Target, an SRPBCC domain-containing protein from Prosthecochloris: MKEIRTGITIHAPRDRVWEVLTDFSRYGEWNPLIPSVTGELAVGNRLQIHIRFPLLPAMPLETVVASLVPEEQFSWRGRLVSGQVAEGVHFFELRPESDNETTFVNRELFGGVATATMIWPLQQALAEGYRRMNRALKEYIESGSCFL

Starting nanobody, numbered sequentially along the chain: EVQLLESGGGLVQAGDSLRLSCAASGRTISEYSMGWFRQAPGKEREFVAAISPDGGSTYYADSVKGRFTISRDNAKNTVYLQMNSLKPEDTAIYYCAAVLGELGGGEMEPDEVLYWGQGTQVTVSS

Here is the predicted structure of the unmutated complex.
Amino acid sequence: MKEIRTGITIHAPRDRVWEVLTDFSRYGEWNPLIPSVTGELAVGNRLQIHIRFPLLPAMPLETVVASLVPEEQFSWRGRLVSGQVAEGVHFFELRPESDNETTFVNRELFGGVATATMIWPLQQALAEGYRRMNRALKEYIESGSCFL
Amino acid sequence: EVQLLESGGGLVQAGDSLRLSCAASGRTISEYSMGWFRQAPGKEREFVAAISPDGGSTYYADSVKGRFTISRDNAKNTVYLQMNSLKPEDTAIYYCAAVLGELGGGEMEPDEVLYWGQGTQVTVSS
């Protein structure tokens, strides 16, 4: 299995970061990696997402919610190419650092032999995409734009 | 929590070499990308070098490429910056920095840094 892990500290309480992170209706306002998510966040539900990694074509994906622990993490499983070539579980995790500081961990776990061959050439673009989302979430919350 | 303590700064002549160390405590650095920033008087803090969690990838600012080498020893929980062919424009306070996870072929950004060191002064006289 191959993991790509990134993270950022946001000066906000965990419940505030969670509220923004789970409000899919507003993703288009701030999220450069995942500009849209349609569907309800509940384990087993299908979500329709659009994803935009640097230097890669924007693409729609269907995902299935794999886990949900309120204010701690949620994850979804998706296939990165058509059919049976590559599969990933994307985790969105929060670690409380203090009353007003939360670390957001943005990571994806890729499975399968073909996944390793295909993901390694894309690793830098994937990681940069996650980092762009992390910085955008931080800016959106800390600037107060999430209240507008 | 990770605490970072830099050492090895000092006053040197142009052309000299200097090796900075950053000792981490509180938690192992094995899951972190580690890096160095510097801040000259009157300037903003700027990226110098970074190294991935497993040490497999390194990144350098253009101004230091070929002269500086970043390395890490995860067993000693320590990061190093070897600075060769020092110039007066390298004069700055050097800060160790930790970011969670990978850097995707880019420089470490200051707003991604989870933990900063206190800094160590490097002065290069002409």
């Amino acid at each position: 299995m191959k993991e790509i892990r990134t993270g950022i500290t946001i000066h906000a309480p965990r419940d505030r970061v969670w509220e923004v992170l789970t409000d899919f209706s507003r993703y288009g306002e701030w999220n450069p990696l995942i500009p849209s998510v349609t569907g309800e966040l509940a384990v087993g539900n299908r979500l329709q997402i659009h994803i935009r990694f640097p230097l890669l074509p924007a693409m729609p994906l269907e995902t299935v919610v794999a886990s949900l622990v309120p204010e701690e993490q949620f994850s979804w499983r998706g296939r990165l190419v058509s059919g049976q070539v590559a599969e990933g579980v994307h985790f969105f995790e929060l670690r409380p650092e203090s009353d007003n500081e939360t670390t957001f961990v943005n990571r994806e776990l890729f499975g399968g032999v073909a996944t390793a061959t295909m993901i390694w050439p894309l690793q830098q673009a994937l990681a940069e995409g996650y980092r762009r989302m992390n910085r955008a979430l931080k800016e959106y919350i800390e600037s107060g734009s999430c209240f507008l | 929590e990770v605490q970072l303590l830099e050492s090895g700064g000092g006053l040197v002549q142009a052309g000299d070499s200097l090796r900075l160390s950053c000792a981490a405590s509180g938690r192992t650095i094995s899951e972190y990308s580690m890096g160095w920033f510097r801040q000259a008087p009157g300037k903003e803090r700027e990226f110098v070098a970074a190294i991935s969690p497993d040490g497999g990838s390194t990144y350098y600012a253009d101004s230091v490429k070929g002269r500086f080498t970043i390395s890490r020893d995860n067993a000693k929980n320590t990061v190093y910056l070897q600075m060769n062919s020092l110039k007066p424009e390298d004069t700055a306070i050097y800060y160790c920095a930790a970011v969670l996870g990978e850097l995707g072929g880019g420089e470490m950004e200051p707003d991604e840094v989870l933990y900063w060191g206190q800094g160590t002064q490097v002065t290069v006289s002409s």

All structures and outcomes here are computed, not measured, and reflect an assessment of the predicted binding interface.

## Design 1: L103V

What happens when L103V shortens a hydrophobic side chain in the nanobody's CDR3? The result is a large predicted loss against the starting design, which remains the running best. L103 packs against R131 on a target helix, whereas the valine variant has no reliable binding pose. The shorter, beta-branched side chain may lack the necessary reach.

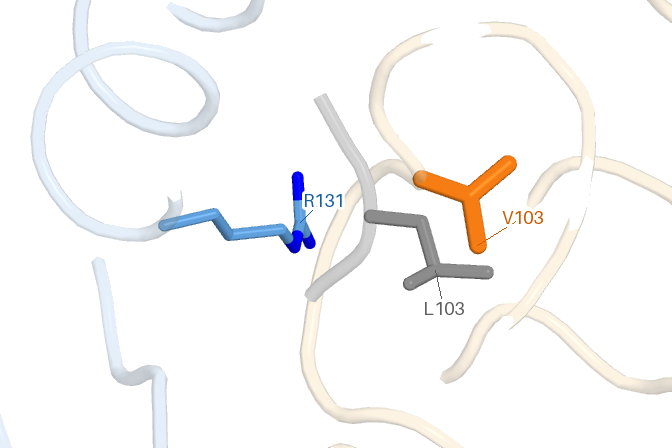
L103V beside target R131, with the old side chain gray, the new one orange and target residues blue. Dashes in these pictures mark polar contacts in a single prediction; the description keeps to bonds found in a majority of the models.

## Design 2: L100T+L103W

How does L100T+L103W, which makes one CDR3 leucine polar and another bulky, fare? It underperforms in silico. In the running best, L100 forms a backbone-to-backbone hydrogen bond with target G7 and packs against target G7 and V105, while L103 rests on target R131. The variant cannot be placed with confidence, and either mutation could be responsible.

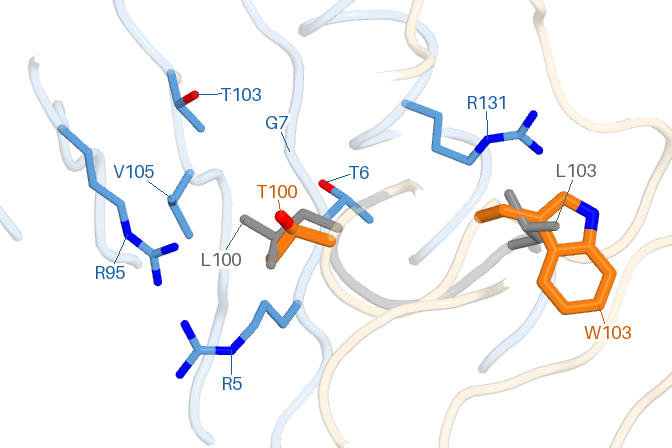
L100T+L103W laid onto the earlier pose, near target R5, T6, G7, V105 and R131.

## Design 3: G101N

What does G101N do by adding an amide side chain to CDR3? It is computed to be unfavorable. G101 only grazes R5 and T6 on the target's N-terminal strand. With asparagine, the model is unsure where the nanobody sits, so the contacts offer no explanation.

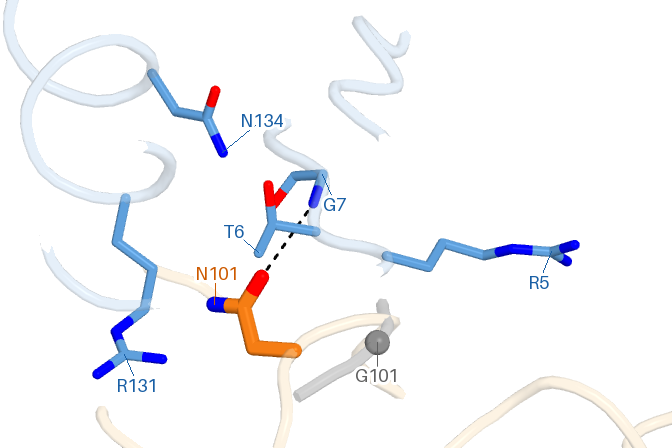
G101N near target R5, T6, G7 and R131.

## Design 4: V99D

How does a negative charge near the start of CDR3, V99D, affect the design? It is predicted to be strongly deleterious. V99 makes only slight contact with target G7, yet the aspartate variant has no dependable pose. The valine may support the loop's shape in a way that a charged residue cannot.

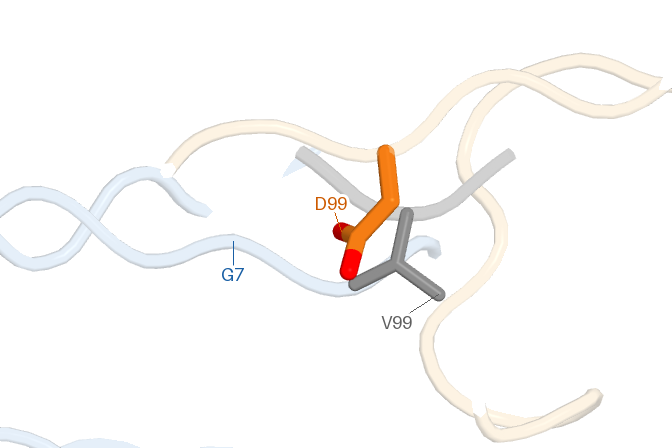
V99D beside target G7.

## Design 5: G104T

What follows when G104T places a branched side chain in the middle of CDR3? The design underperforms badly in silico. G104 skims target Q124, A127, E128 and R131, and no trustworthy pose emerges with threonine. A glycine this close to a helix may leave little room for a side chain.

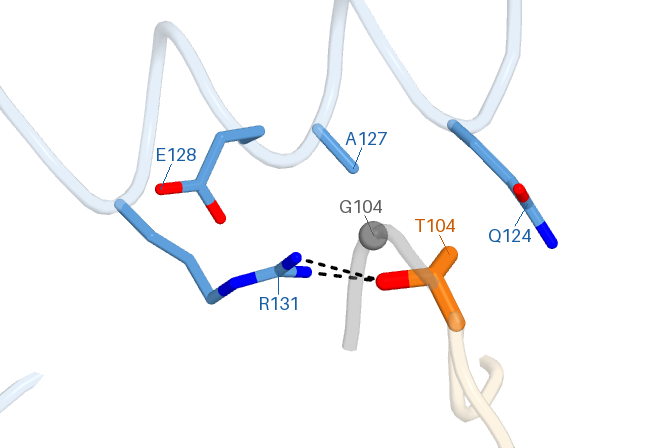
G104T near target Q124, A127, E128 and R131.

## Design 6: G104A

What about G104A, which adds just a methyl group? This too is a large predicted loss. The light contact of G104 with the target helix again gives way to an uncertain pose. Since both alanine and threonine fare poorly, the position probably needs glycine's tiny size or its backbone freedom.

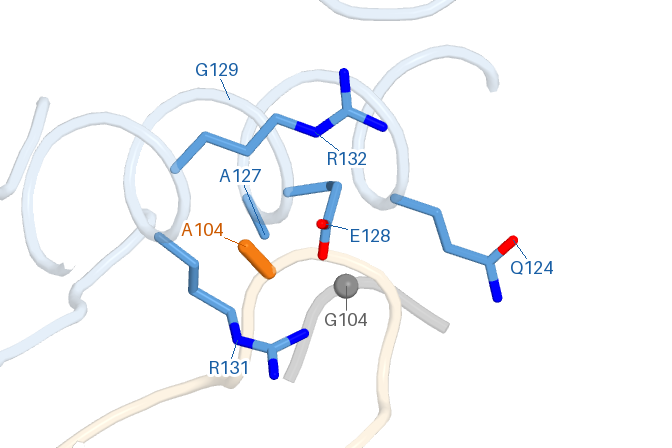
G104A laid onto the earlier pose, near target Q124, A127, E128 and R131.

## Design 7: E31L

How does E31L, exchanging a CDR1 acid for a hydrophobic residue, compare? It is computed to be highly unfavorable. E31 just brushes target R5, and the leucine variant finds no convincing placement. With target R95 also nearby, the glutamate may supply useful charge complementarity even without close packing.

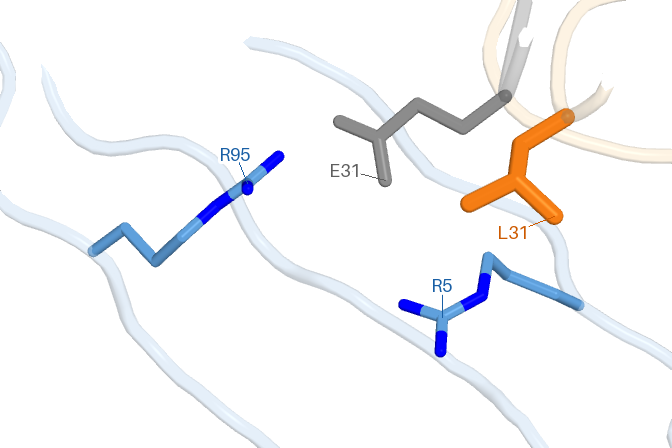
E31L near target R5 and R95.

## Design 8: G106F+P110V

What comes of G106F+P110V, which replaces a glycine and a proline in CDR3? A large loss is predicted. G106 has only a glancing contact with target R131, P110 has no persistent target contact, and the variant's pose is unresolved. Both original residues can shape turns, so the loop may be disturbed, although the two effects cannot be separated.

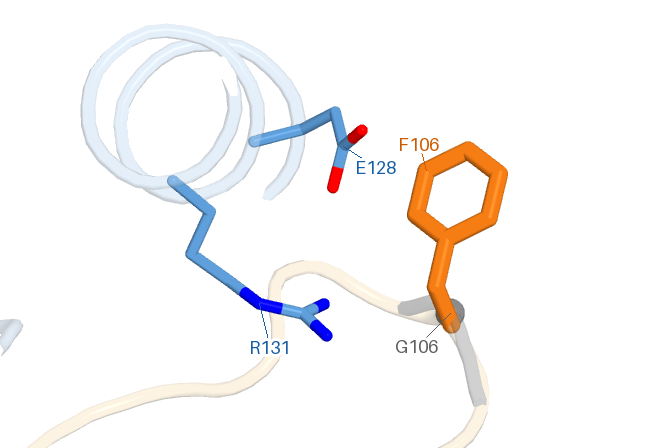
G106F near target E128 and R131.

## Design 9: E112V+L114T

How does E112V+L114T, late in CDR3, change the prediction? The pair is predicted to be strongly deleterious. E112 forms salt bridges with target R131 and R135 and packs against the latter, while L114 lightly touches target T9 and T103. The variant has no reliable pose. Removing the acid is a plausible cause, but L114T may contribute too.

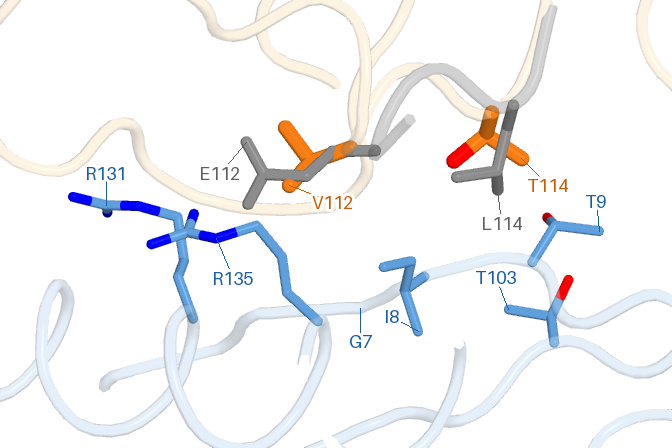
E112V+L114T near target I8, T9, T103, R131 and R135.

## Design 10: Y115I

What is the effect of Y115I at the end of CDR3? It heavily underperforms in silico, so the starting design is still the running best. Y115 has no lasting contact with the target, yet isoleucine leaves the pose in doubt. The contacts do not explain this result.

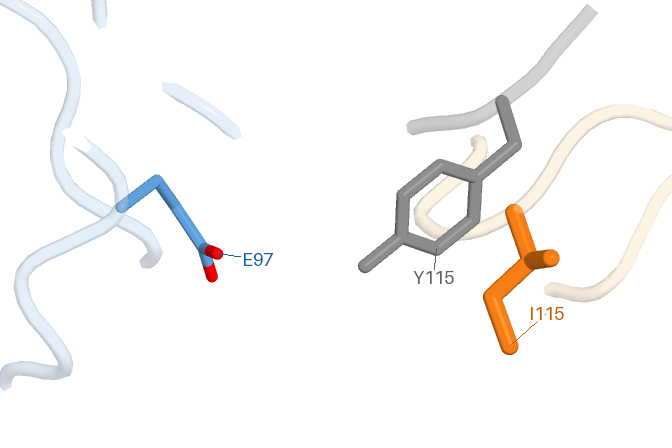
Y115I near target E97.

## Design 11: G101N+E102N

What happens with adjacent asparagines in CDR3, G101N+E102N? The pair gives a large predicted gain and becomes the running best. Where G101 only grazed the target strand, N101 packs on T6 and hydrogen-bonds to the backbone of G7. N102 keeps the backbone-to-backbone bond that E102 made with target R5, adds hydrogen bonds to the backbone of target E3 and R5, and packs on target I4 and R5.

The surrounding contacts shift as well. The backbones of nanobody E31 and L100 now bond to target R5, and L103 packs on target I4. L100 loses its backbone bond with target G7, and nanobody E109 and E112 stop packing on target R135.

Asparagine's amide can both donate and accept hydrogen bonds, which suits an exposed strand edge. Removing an acid near target E3 may also help. Because G101N alone is unfavorable, E102N appears necessary to this gain, but it is never tested alone.

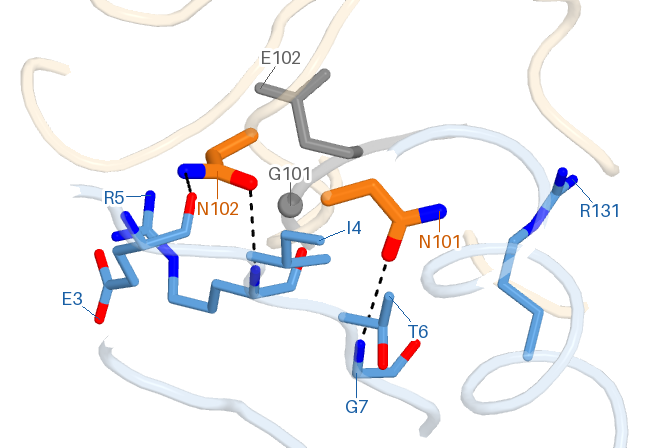
G101N+E102N beside target E3, I4, R5, T6, G7 and R131.

## Design 12: E107P

How does the CDR3 loop respond to a proline, E107P? The mutation is predicted to be beneficial and is carried forward. In the running best, E107 makes only faint contact with target R131, and P107 has no stable contact at all. Elsewhere, nanobody L100 gains packing on target R5 and V105, and E112 gains a salt bridge with target R135, while E31 loses one with target R95. The benefit is probably indirect, with proline restricting the loop to a suitable shape.

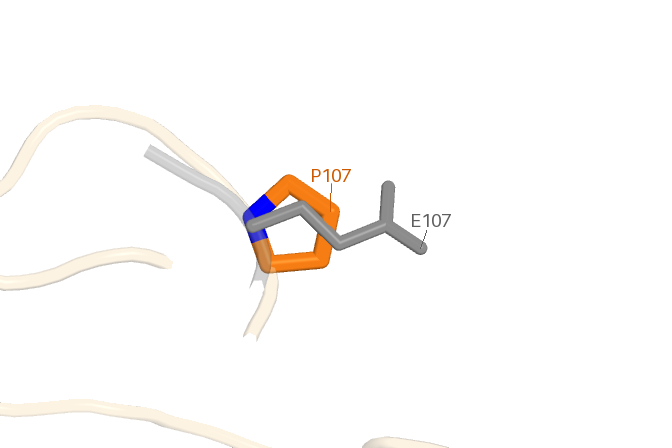
E107P, with no target residue close enough to be drawn.

## Design 13: L103T+L114V

What does shortening two CDR3 leucines with L103T+L114V do? It is computed to be unfavorable, and the running best stands. L103 packs on target I4 and Q123, spanning strand and helix, whereas the threonine packs on target A127 instead. L114 packs on target I8 and T103, but valine keeps only I8. Nanobody L100 also loses its packing on target V105. Reduced hydrophobic reach is a likely explanation, though neither mutation is isolated.

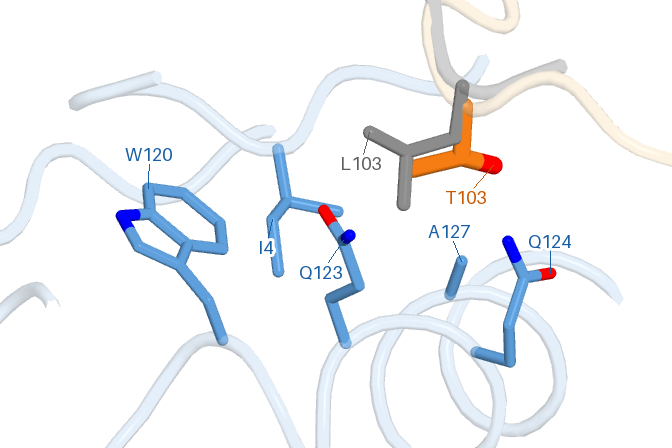
L103T near target I4, W120, Q123, Q124 and A127.

## Design 14: N101Q

What changes when N101Q lengthens the amide side chain by a methylene? There is a predicted loss, so asparagine stays. Q101 still packs on target T6 and now reaches target R131, but it lacks the hydrogen bond from N101 to the backbone of target G7. Nanobody L100 also stops packing on target R5. The longer side chain seems to carry its amide away from the strand edge.

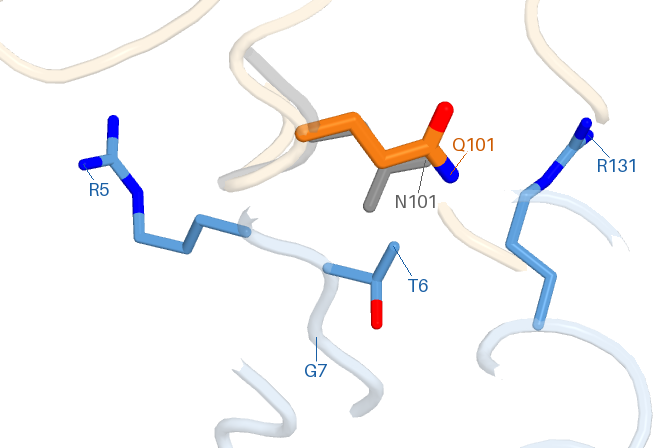
N101Q near target R5, T6, G7 and R131.

## Design 15: L114I

How does L114I, which moves a branch without changing size, perform? It outperforms the running best in silico and is kept. I114 packs on target I8 and T103, just as leucine does. The differences lie elsewhere: nanobody Y32 gains a hydrogen bond to target R95 and Y115 packs on target E97, while L100 loses its packing on target V105. Isoleucine may seat this end of CDR3 differently while preserving its reach.

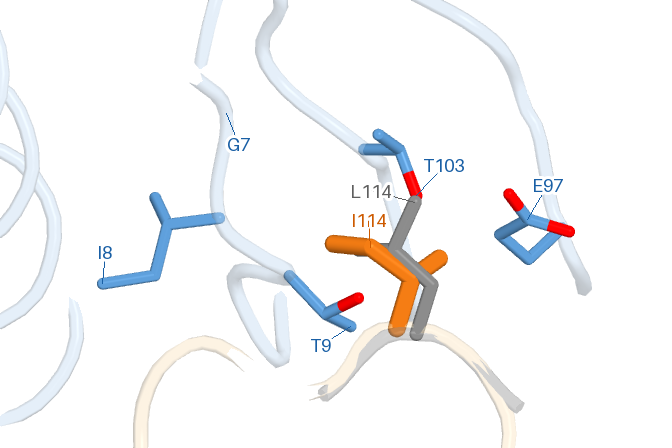
L114I near target G7, I8, T9, E97 and T103.

## What the predictions favor

The overall best design carries G101N+E102N+E107P+L114I. It has a confidently modelled interface and represents a large predicted gain over the start.

Final sequence: EVQLLESGGGLVQAGDSLRLSCAASGRTISEYSMGWFRQAPGKEREFVAAISPDGGSTYYADSVKGRFTISRDNAKNTVYLQMNSLKPEDTAIYYCAAVLNNLGGGPMEPDEVIYWGQGTQVTVSS

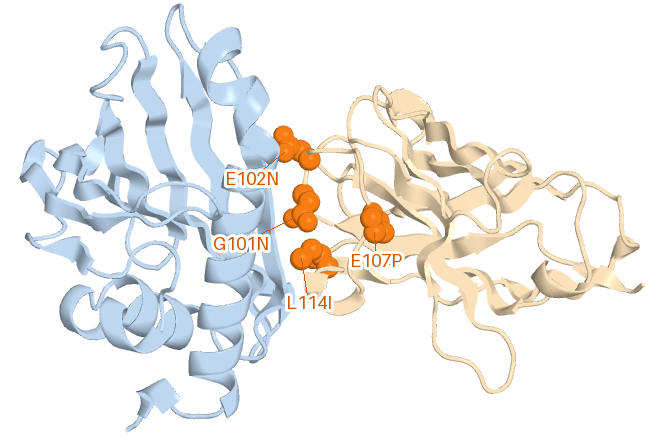
The final complex, with the target pale blue, the nanobody pale orange and side chains that differ from the start as orange spheres.

The predictions favor a CDR3 that follows the target's N-terminal strand while also touching the neighboring helix. Short, neutral amides suit nanobody positions 101 and 102 when present together: in the final model, N101 packs on target T6 and N102 hydrogen-bonds to the backbone of target E3 and R5. Full-length aliphatic side chains supply the packing, with L100 on target G7, L103 on target I4 and Q123, and I114 on target I8 and T103. Glycine is favored at position 104, where its backbone bonds to target Q124, and proline at 107, probably for loop shape.

Acidic residues meet the target's arginines. Nanobody E31 pairs with R95, D111 with R135, and E112 with R131 and R135. Nanobody Y32 and Y115 add hydrogen bonds to target R95 and E97, respectively.

The predictions argue against shortening L103, adding a side chain at 104, placing an acid at 99, or lengthening N101 to glutamine. Hydrophobic replacements for E31 or E112 also fare poorly, although the latter is tested only in a pair. Sparse contact does not make a residue safe to change, as V99 and Y115 illustrate, and a mutation that is unfavorable alone, such as G101N, can belong to a favorable combination.